A nanobody against fungal FAD synthase

The surface this nanobody covered on FAD synthase from Pezizomycotina was made mostly of loops and short stretches of helix, with a few strand residues beneath them. Both the complexes and the binding outcomes described here came from computation, and none was measured.

The target sequence was: MIPTPPPRSLRDKCLELRDKVEAFLTEEPATETLRDVQSQVRKSIEAVDEALHRYRPEQISLSYNGGKDCLVLLVVILARMGRIYYSTPEPSTNGASAITPPEKLQCVYIVAAHPFPEVDEFVETSSAEYGLEVARYVLPMKKGLEIYLEERPSIKAVFVGTRRTDPHGENLTFFDPTDAGWPSFMRIHPVIDWHYVQIWAFIRHLGIEYCPLYDQGYTSLGGIKDTHPNPHLKKQGQNGEGFRPAYELTQDDEERLGRE

The starting nanobody was: QVQLVESGGGLVQAGDSLRLSCAASGLSISINDAGWFRQAPGREREFVASIDSDGKPKYGTDSVKGRFAISRDNAKNTMYLQMNSLKPEDTAVYYCAADRGDDGFGEYEYWGQGTQVTVSS

Folding the sequences together gives this model.
């Protein structure tokens, strides 16, 4: 009786997530962490709305690697697309720049050598679930972006799930151009101020499915050869071998302990 | 722990040549893409040249194209900028920058402290 669910249209998923996120914002938060997450979502919405106002759908993409940060970002983007693109039933009344909603959200997935099969599988299944068109490159980041932009020269901006606690993220803002010497586009960082526990509180509270490696103690995901389970999640004593799930870690400065 | 160290700057006369070096130290990781930037007093930082892991160069403006040449020695984790026919407008602090290819998105992750190049007329 429970068949494999069919792929969902982008429109249907956007409307579903619009309702989920808007309902979350009207809840009385059960914890201080959830109150903080509501505040972060409102800030992220402002950045996403600004981006969707500045750029047409063919000009904007999402950097999507199936990781927890870009997954939260994806949910917020789709919720706002649901409000902005699909919730206005009124017909266009003039020849102004009417937005034709895309059939799929274009995304880029750039990985270094030796990606986890579990990550590739999650990207594939979540792409079907969320209505994503993912262009995948197993290349260094700069070269992957060069090829992607050559193939899609209309792109002017990319959403990125970078947070201020990531390496080199401390001084970023919601909107930062790329460095000279790189392909030219605007980077958009709607989740830049989120903390690790807020990412997981959002995922778990909204029941968002995530990459199964996170249940195996990985707290930050890179390639197979430079990524390990977080040692602070290792089970102790007779109760176990293996590692506790990622959401049991609470400190930002411990998040990348499994990365070389 | 990654450290980029520039060398080879100095004071020269117009028409002279200089060769800048940028060596990665404290780390055995291969540099994927590396570049040179320069900043004159009161001006914004300017892209000069970059070189990818295949040795393919890219140059910032026509004013440096044909006068400057970027190269790299992957075995030494070192990048070079050969600057010929120097002009007073080339006066700046020159910075090397590097990308490992796995963490940054649209930016160079590592920067050196800079080396001064001064070209007198």
């Amino acid at each position: 009786m429970i068949p494999t669910p069919p792929p969902r249209s982008l429109r249907d998923k956007c409307l579903e997530l619009r309702d989920k996120v808007e309902a979350f914002l009207t809840e009385e938060p059960a914890t201080e962490t959830l109150r903080d997450v509501q505040s972060q979502v409102r800030k992220s919405i402002e950045a996403v709305d600004e981006a969707l106002h500045r750029y047409r759908p063919e000009q904007i993409s999402l950097s999507y690697n199936g990781g927890k940060d870009c997954l939260v970002l994806l949910v917020v983007i789709l919720a706002r697309m649901g409000r902005i693109y699909y919730s206005t039933p009124e017909p266009s009344t003039n020849g102004a720049s009417a937005i034709t909603p895309p059939e799929k959200l274009q995304c880029v997935y750039i990985v270094a050598a030796h990606p986890f099969p579990e990550v590739d599988e999650f990207v594939e299944t979540s792409s079907a679930e969320y209505g994503l068109e993912v262009a995948r490159y197993v290349l260094p980041m700069k070269k992957g972006l060069e090829i992607y932009l050559e193939e899609r020269p209309s792109i002017k901006a990319v959403f990125v799930g970078t947070r201020r606690t990531d390496p080199h993220g401390e001084n970023l803002t919601f909107f930062d151009p790329t460095d000279a010497g790189w392909p030219s586009f605007m980077r958009i960082h709607p989740v830049i101020d989120w903390h690790y526990v807020q990412i997981w509180a959002f995922i778990r509270h909204l029941g968002i499915e995530y990459c199964p490696l996170y249940d195996q103690g990985y707290t930050s995901l890179g390639g197979i050869k430079d990524t390990h389970p977080n040692p602070h999640l290792k089970k102790q004593g007779q109760n176990g071998e293996g590692f506790r799930p990622a959401y049991e870690l609470t400190q930002d400065d411990e998040e990348r302990l499994g990365r070389e | 722990q990654v450290q980029l160290v520039e060398s080879g700057g100095g004071l020269v006369q117009a028409g002279d040549s200089l060769r800048l070096s940028c060596a990665a130290s404290g780390l055995s990781i291969s540099i994927n893409d590396a570049g040179w930037f320069r900043q004159a007093p009161g001006r914004e930082r300017e892209f000069v040249a970059s070189i990818d892991s295949d040795g393919k160069p890219k140059y910032g403006t026509d004013s440096v194209k044909g006068r400057f040449a970027i190269s790299r020695d992957n075995a030494k984790n070192t990048m070079y900028l050969q600057m010929n026919s120097l002009k007073p407008e080339d006066t700046a602090v020159y910075y090397c920058a590097a990308d490992r290819g796995d963490d940054g998105f649209g930016e160079y992750e590592y920067w050196g402290q800079g080396t001064q190049v001064t070209v007198s007329s």

Residues are numbered sequentially along each chain, without an antibody numbering scheme. Each variant was built on the best design so far, called the reference, and compared with it. The starting design was the first reference.

Asn32Gly + Glu107Asp in the binder was expected to lower affinity for the target. In CDR1, Asn32 had rested on the target's Pro140, and glycine gave up that contact. In CDR3, the shorter Asp107 kept the salt bridge to the target's Arg187 and also touched its Asp179, while the binder's Ser50 gained a hydrogen bond to the target's Lys142. Lost packing or neighboring negative charges could explain the decline.

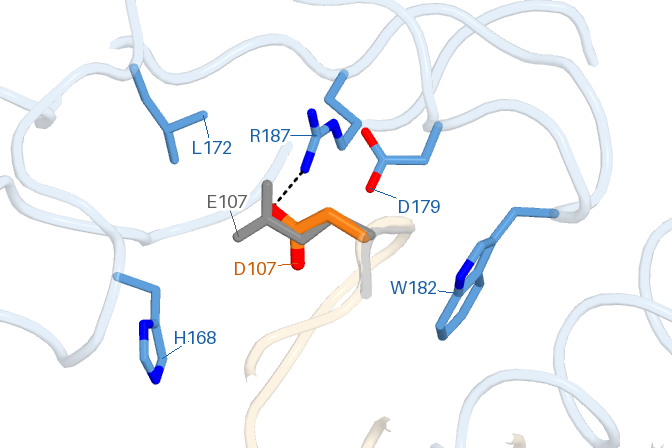
Glu107Asp near the target's Asp179 and Arg187, with the old side chain gray, the new one orange and target residues blue. Here and below, any dashes link polar atoms that lie close in one sampled model; some don't hold up in repeat predictions, and the text doesn't count them.

Asn32Trp + Asp33Phe + Asp102His made the modeled binder stick far less tightly. No reliable pose emerged, so the new contacts were unknown. Two large aromatics had entered CDR1, one replacing Asp33 and its salt bridge to the target's Lys142. Crowding and the lost charge pair were plausible causes, though the histidine in CDR3 could not be excluded.

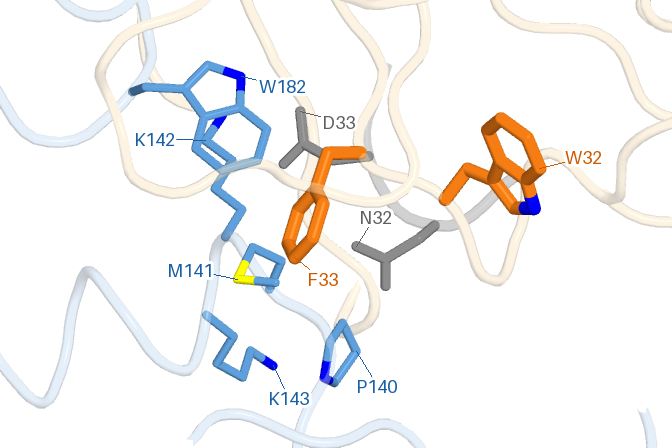
Asp33Phe and Asn32Trp near the target's Pro140 and Lys142, with the variant laid onto the earlier design's pose.

With Asp52Ile + Gly106Pro in place, the binder was predicted to fall far behind the reference, and it could not be placed with confidence. Asp52 in CDR2 had paired with the target's Lys143, and Gly106 in CDR3 had made a backbone-to-backbone hydrogen bond with the target's Asp179. Isoleucine has no charge, and proline restricts the backbone and lacks an amide hydrogen, so both interactions were at risk.

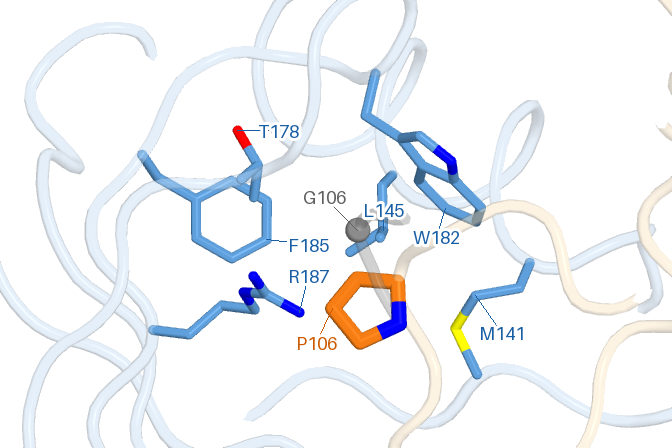
Gly106Pro near the target's Thr178, Trp182 and Arg187.

As a result of Asp52Gly + Gly106Asn, much of the computed affinity was lost, again without a dependable pose. Gentler residues at the same positions fared no better. That suggested a need for the acid at 52, for glycine's small size and flexibility at 106, or for both.

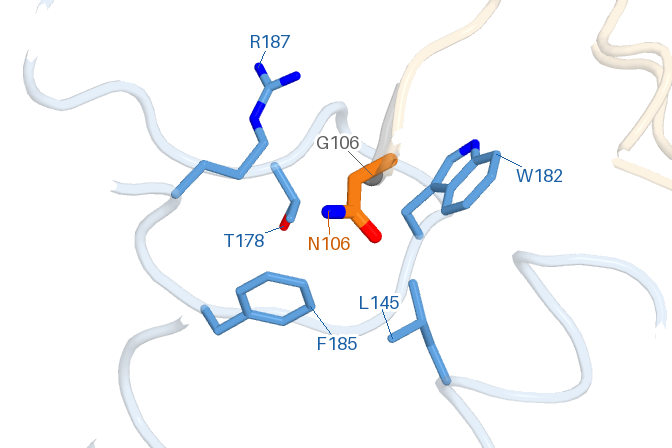
Gly106Asn near the target's Thr178, Phe185 and Arg187.

Asp102Ser + Tyr108Trp, both in CDR3, was expected to raise affinity, and this variant became the reference. Serine made no lasting contact but removed a negative charge close to the target's Asp226. Tyr108 had hydrogen-bonded to the target's Lys142 and lain against its Trp182. Tryptophan spread across the target's Lys142, Asp179, Gly181 and Trp182, kept the backbone bond to Asp179 and added a hydrogen bond to the backbone of Ala180. Less repulsion and a broader ring may both have helped, although the binder's Glu107 stopped packing against Arg187.

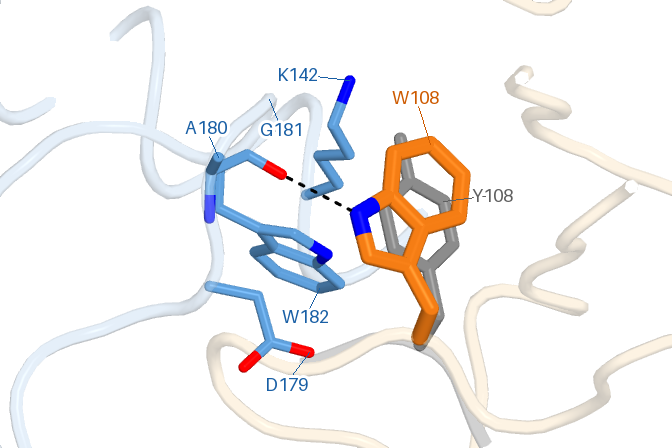
Tyr108Trp beside the target's Lys142, Ala180 and Trp182.

Asp103Asn + Phe105Ser + Gly106Arg left the binder with a much looser predicted grip and no trustworthy pose. In CDR3, Asp103 had formed a salt bridge with the target's Arg256. Phe105 had filled a largely hydrophobic pocket lined by the target's Ser63, Met141, Leu145, Val158, Val160, Phe185 and Arg187. Serine was presumably too small and polar for it, but the acid and the glycine had gone too.

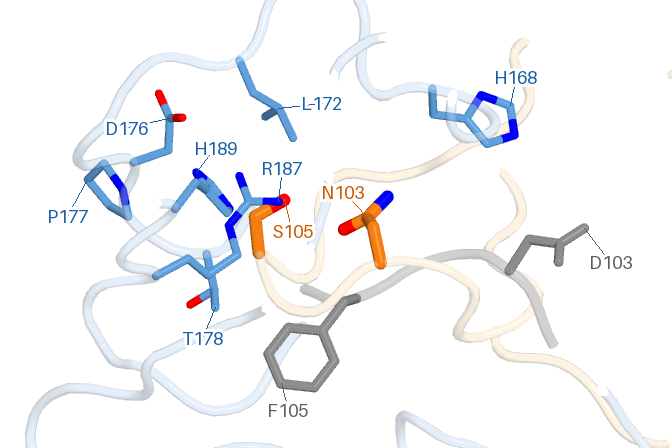
Phe105Ser and Asp103Asn near the target's His168, Thr178 and Arg187, with the variant laid onto the earlier design's pose.

With Asn32Ser + Ser50Ala + Asp54Glu, the binder greatly underperformed the reference in the prediction. None of the new residues held a steady contact. Position 32 left the target's Pro140, position 50 no longer grazed Gly181, and position 54 in CDR2 lost a salt bridge to Lys143. Elsewhere, the binder's Asp52 also let go of Lys143, Gly101 lost its backbone bond to Met141, and Trp108 came off Lys142. A new hydrogen bond from Asp99 to the target's Trp182 apparently could not offset this wider loosening.

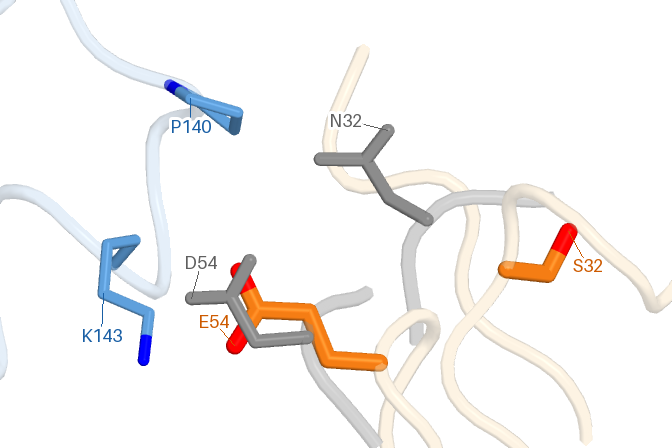
Asn32Ser and Asp54Glu beside the target's Pro140 and Lys143.

Asp33Gly + Gly106Lys + Glu107Asp cost a great deal of predicted affinity, and the pose became uncertain. The binder gave up the acid facing the target's Lys142 and shortened the one paired with Arg187. It also put a long, positive side chain at 106, close to that arginine. Any of these could have unsettled the complex.

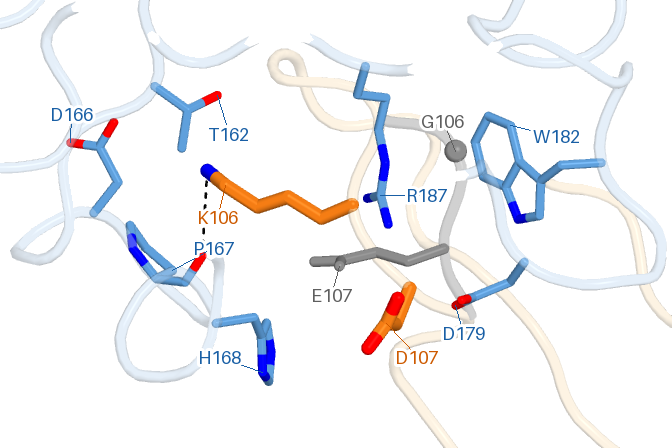
Glu107Asp and Gly106Lys near the target's His168, Asp179 and Arg187.

Asp103Met + Phe105Trp was expected to lower affinity sharply. Methionine lay against the target's Pro167 but could not replace the salt bridge to Arg256. Tryptophan kept most of the pocket contacts and the backbone hydrogen bond to the target's Arg187, while losing the packing against that residue. The missing charge or an oversized ring could have been responsible.

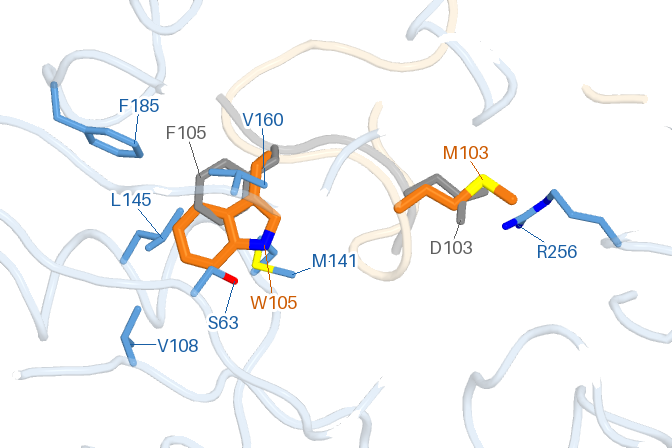
Phe105Trp and Asp103Met with the target's Met141, Val160, Phe185 and Arg256.

Asp99Asn + Asp103Thr + Phe105Met made the binder stick less tightly in the model. Asp99 in CDR3 had packed against the target's Trp182, which asparagine only brushed, and Thr103 lost the bridge to Arg256. Met105 still reached the target's Met141, Leu145, Val160 and Phe185, but no longer packed on Ser63, Val158 or Arg187. The binder's Asn32 also slipped off Pro140. The drop was smaller than in the previous variant, perhaps because flexible methionine was a partial substitute in the pocket.

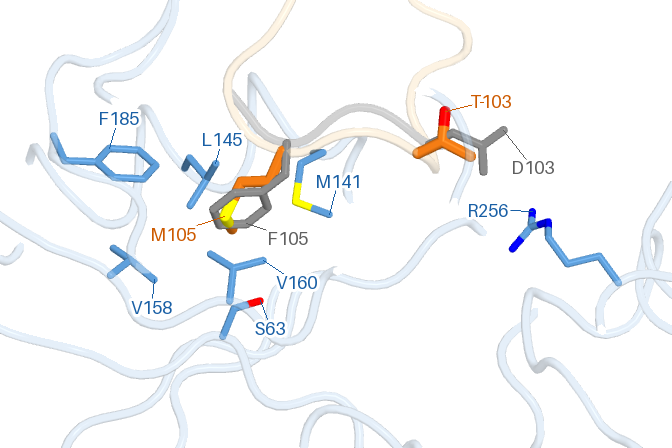
Phe105Met and Asp103Thr with the target's Leu145, Val158, Phe185 and Arg256.

With Gly104Ser + Glu107Gly, the binder was predicted to outperform the reference and took its place. Ser104, like the glycine before it, only skimmed the target's Met141 and Trp182. Gly107 gave up both the salt bridge to the target's Arg187 and a backbone hydrogen bond to Trp182. The contacts did not explain the gain, but they suggested that this salt bridge was dispensable.

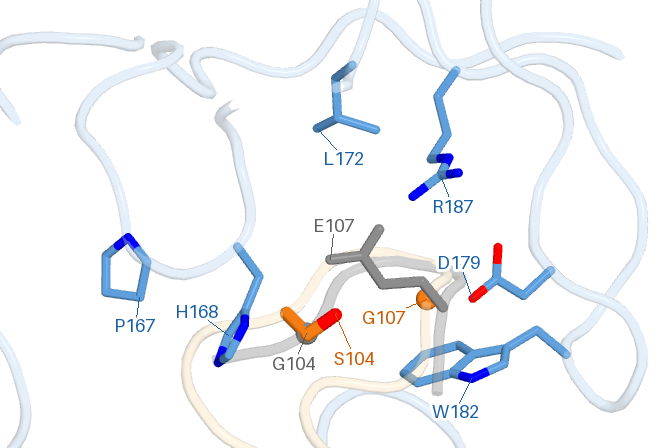
Glu107Gly and Gly104Ser near the target's Asp179, Trp182 and Arg187.

Through Lys58Asn + Asp103Glu + Gly107Ser, computed affinity was gained, and all three substitutions were carried forward. Position 58 in CDR2 had only glancing contact with the target's Gly181, before and after. Glu103 bridged the target's Arg256 and Arg259, as aspartate had in the reference. The clearest addition was a hydrogen bond from Ser107 to the target's Arg187, although no variant tested that change alone.

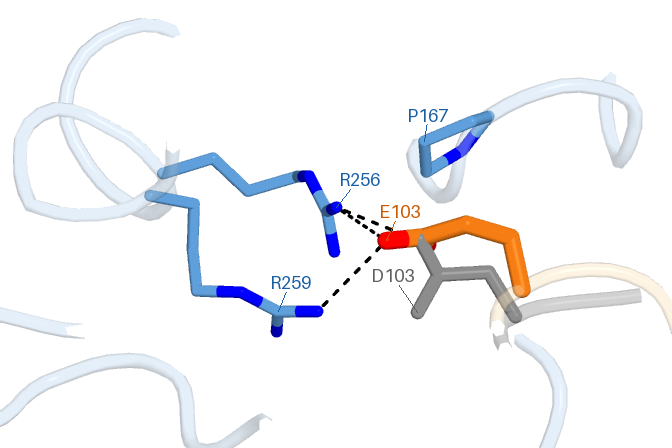
Asp103Glu beside the target's Pro167, Arg256 and Arg259.

Gly106Asp + Ser107Asp was expected to weaken binding greatly, and it gave no convincing pose. Two acids now stood where the binder had hydrogen-bonded to the target's Asp179 and Arg187. Repulsion from Asp179 was possible. However, proline, asparagine, arginine and lysine at 106 had accompanied the same result, which pointed more toward a need for glycine than toward charge.

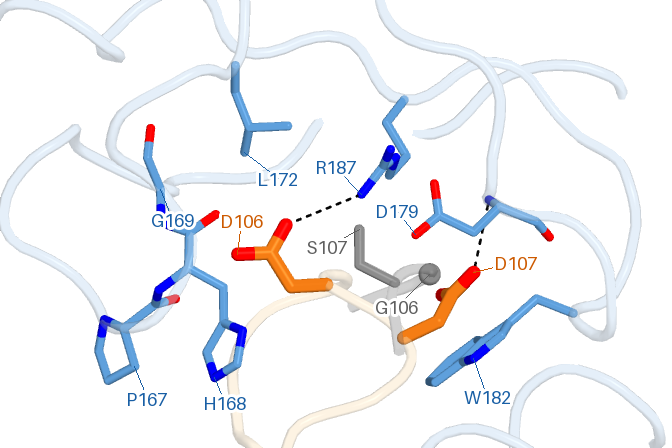
Ser107Asp and Gly106Asp near the target's His168, Asp179 and Arg187.

Phe105Ile + Ser107Gly + Glu109Gly made the predicted hold on the target far weaker. Within the pocket, the shorter, branched isoleucine packed only against the target's Met141 and Val160. Gly107 traded the bond to Arg187 for a backbone bond to Trp182, and Gly109 kept a backbone bond to the target's His168 but lost glutamate's packing there. Despite some new contacts nearby, the binder also lost its links from Asn32 to Pro140, Gly101 to Met141 and Glu103 to Arg259. Since glycine at 107 had been tolerated earlier, the underfilled pocket and the loss at 109 were the likelier causes.

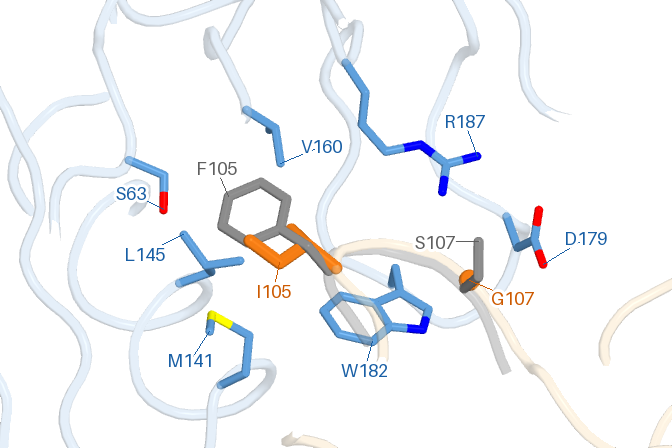
Phe105Ile and Ser107Gly with the target's Met141, Val160, Trp182 and Arg187.

With Asp33Gln + Ser104Ile + Ser107Gln, the modeled binder trailed the reference by a wide margin. Gln33 stayed against the target's Lys142 and hydrogen-bonded to it, and Ile104 reached the target's His168. Gln107 kept the bond to Arg187, touched Asp179 and bonded to the backbone of His168. The binder's Ser50 also gained a bond to Lys142, while Trp108 lost its packing there. These added contacts did not account for the outcome, though larger side chains may have strained CDR3.

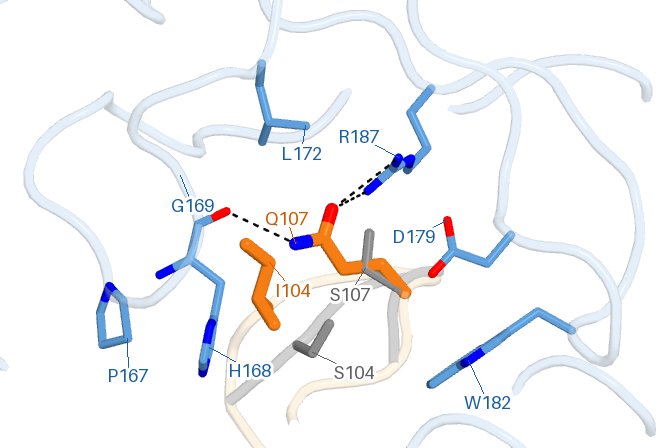
Ser107Gln and Ser104Ile near the target's His168, Asp179 and Arg187.

As a result of Phe105His + Trp108Gly, predicted affinity fell steeply and no clear pose remained. Histidine offered a smaller, polar ring to the hydrophobic pocket, and glycine removed the ring that had covered the target's Lys142 and Trp182. Both aromatic supports changed together, so their shares could not be separated.

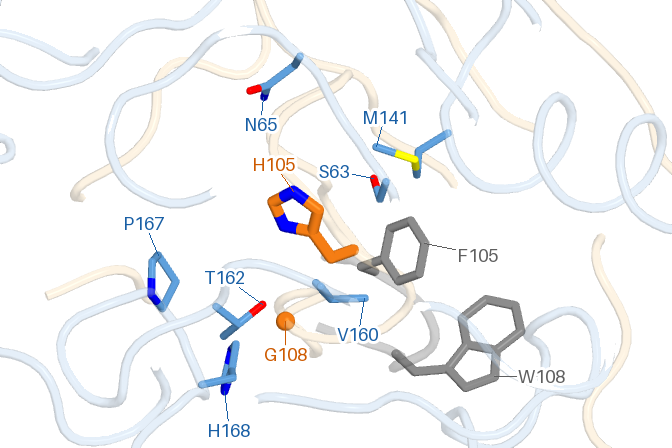
Phe105His and Trp108Gly near the target's Ser63, Met141 and Val160.

The best design overall differed from the start by Lys58Asn + Asp102Ser + Asp103Glu + Gly104Ser + Glu107Ser + Tyr108Trp. It was predicted to bind far better than the starting nanobody, with a confidently modeled interface.

Its sequence was: QVQLVESGGGLVQAGDSLRLSCAASGLSISINDAGWFRQAPGREREFVASIDSDGKPNYGTDSVKGRFAISRDNAKNTMYLQMNSLKPEDTAVYYCAADRGSESFGSWEYWGQGTQVTVSS

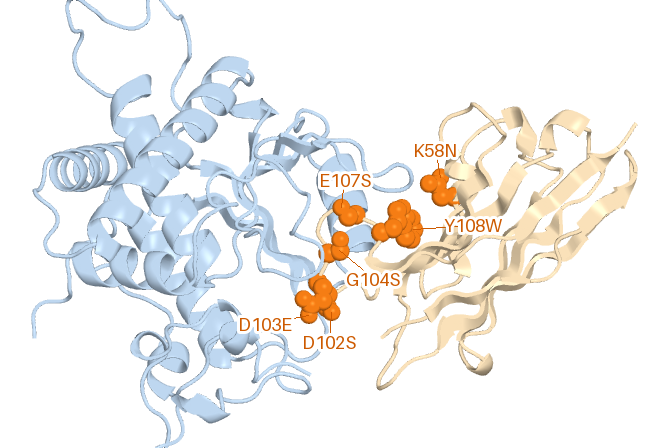
The whole final complex, with the target pale blue, the binder pale orange and the side chains that differ from the start as orange spheres.

Every variant combined substitutions, so the lessons for single positions remained inferences. The predictions favored an interface carried by the binder's CDR3, with phenylalanine at 105 filling the hydrophobic pocket, glycine at 106 against the backbone of the target's Asp179, and tryptophan at 108 spanning its Lys142 and Trp182. They favored an acid at 103 for the target's Arg256 and Arg259, and small, neutral residues at 102, 104 and 107. Around that core, the best design kept Asn32 on the target's Pro140, Asp33 by Lys142, Asp52 by Lys143, Glu109 on His168, and framework Phe37 and Phe47 on Ala180. The predictions argued against resizing the pocket residue, putting any side chain at 106, removing the acids that faced the target's lysines and arginines at 142, 143, 256 and 259, or adding bulk at 104 and 107 merely to make more contacts.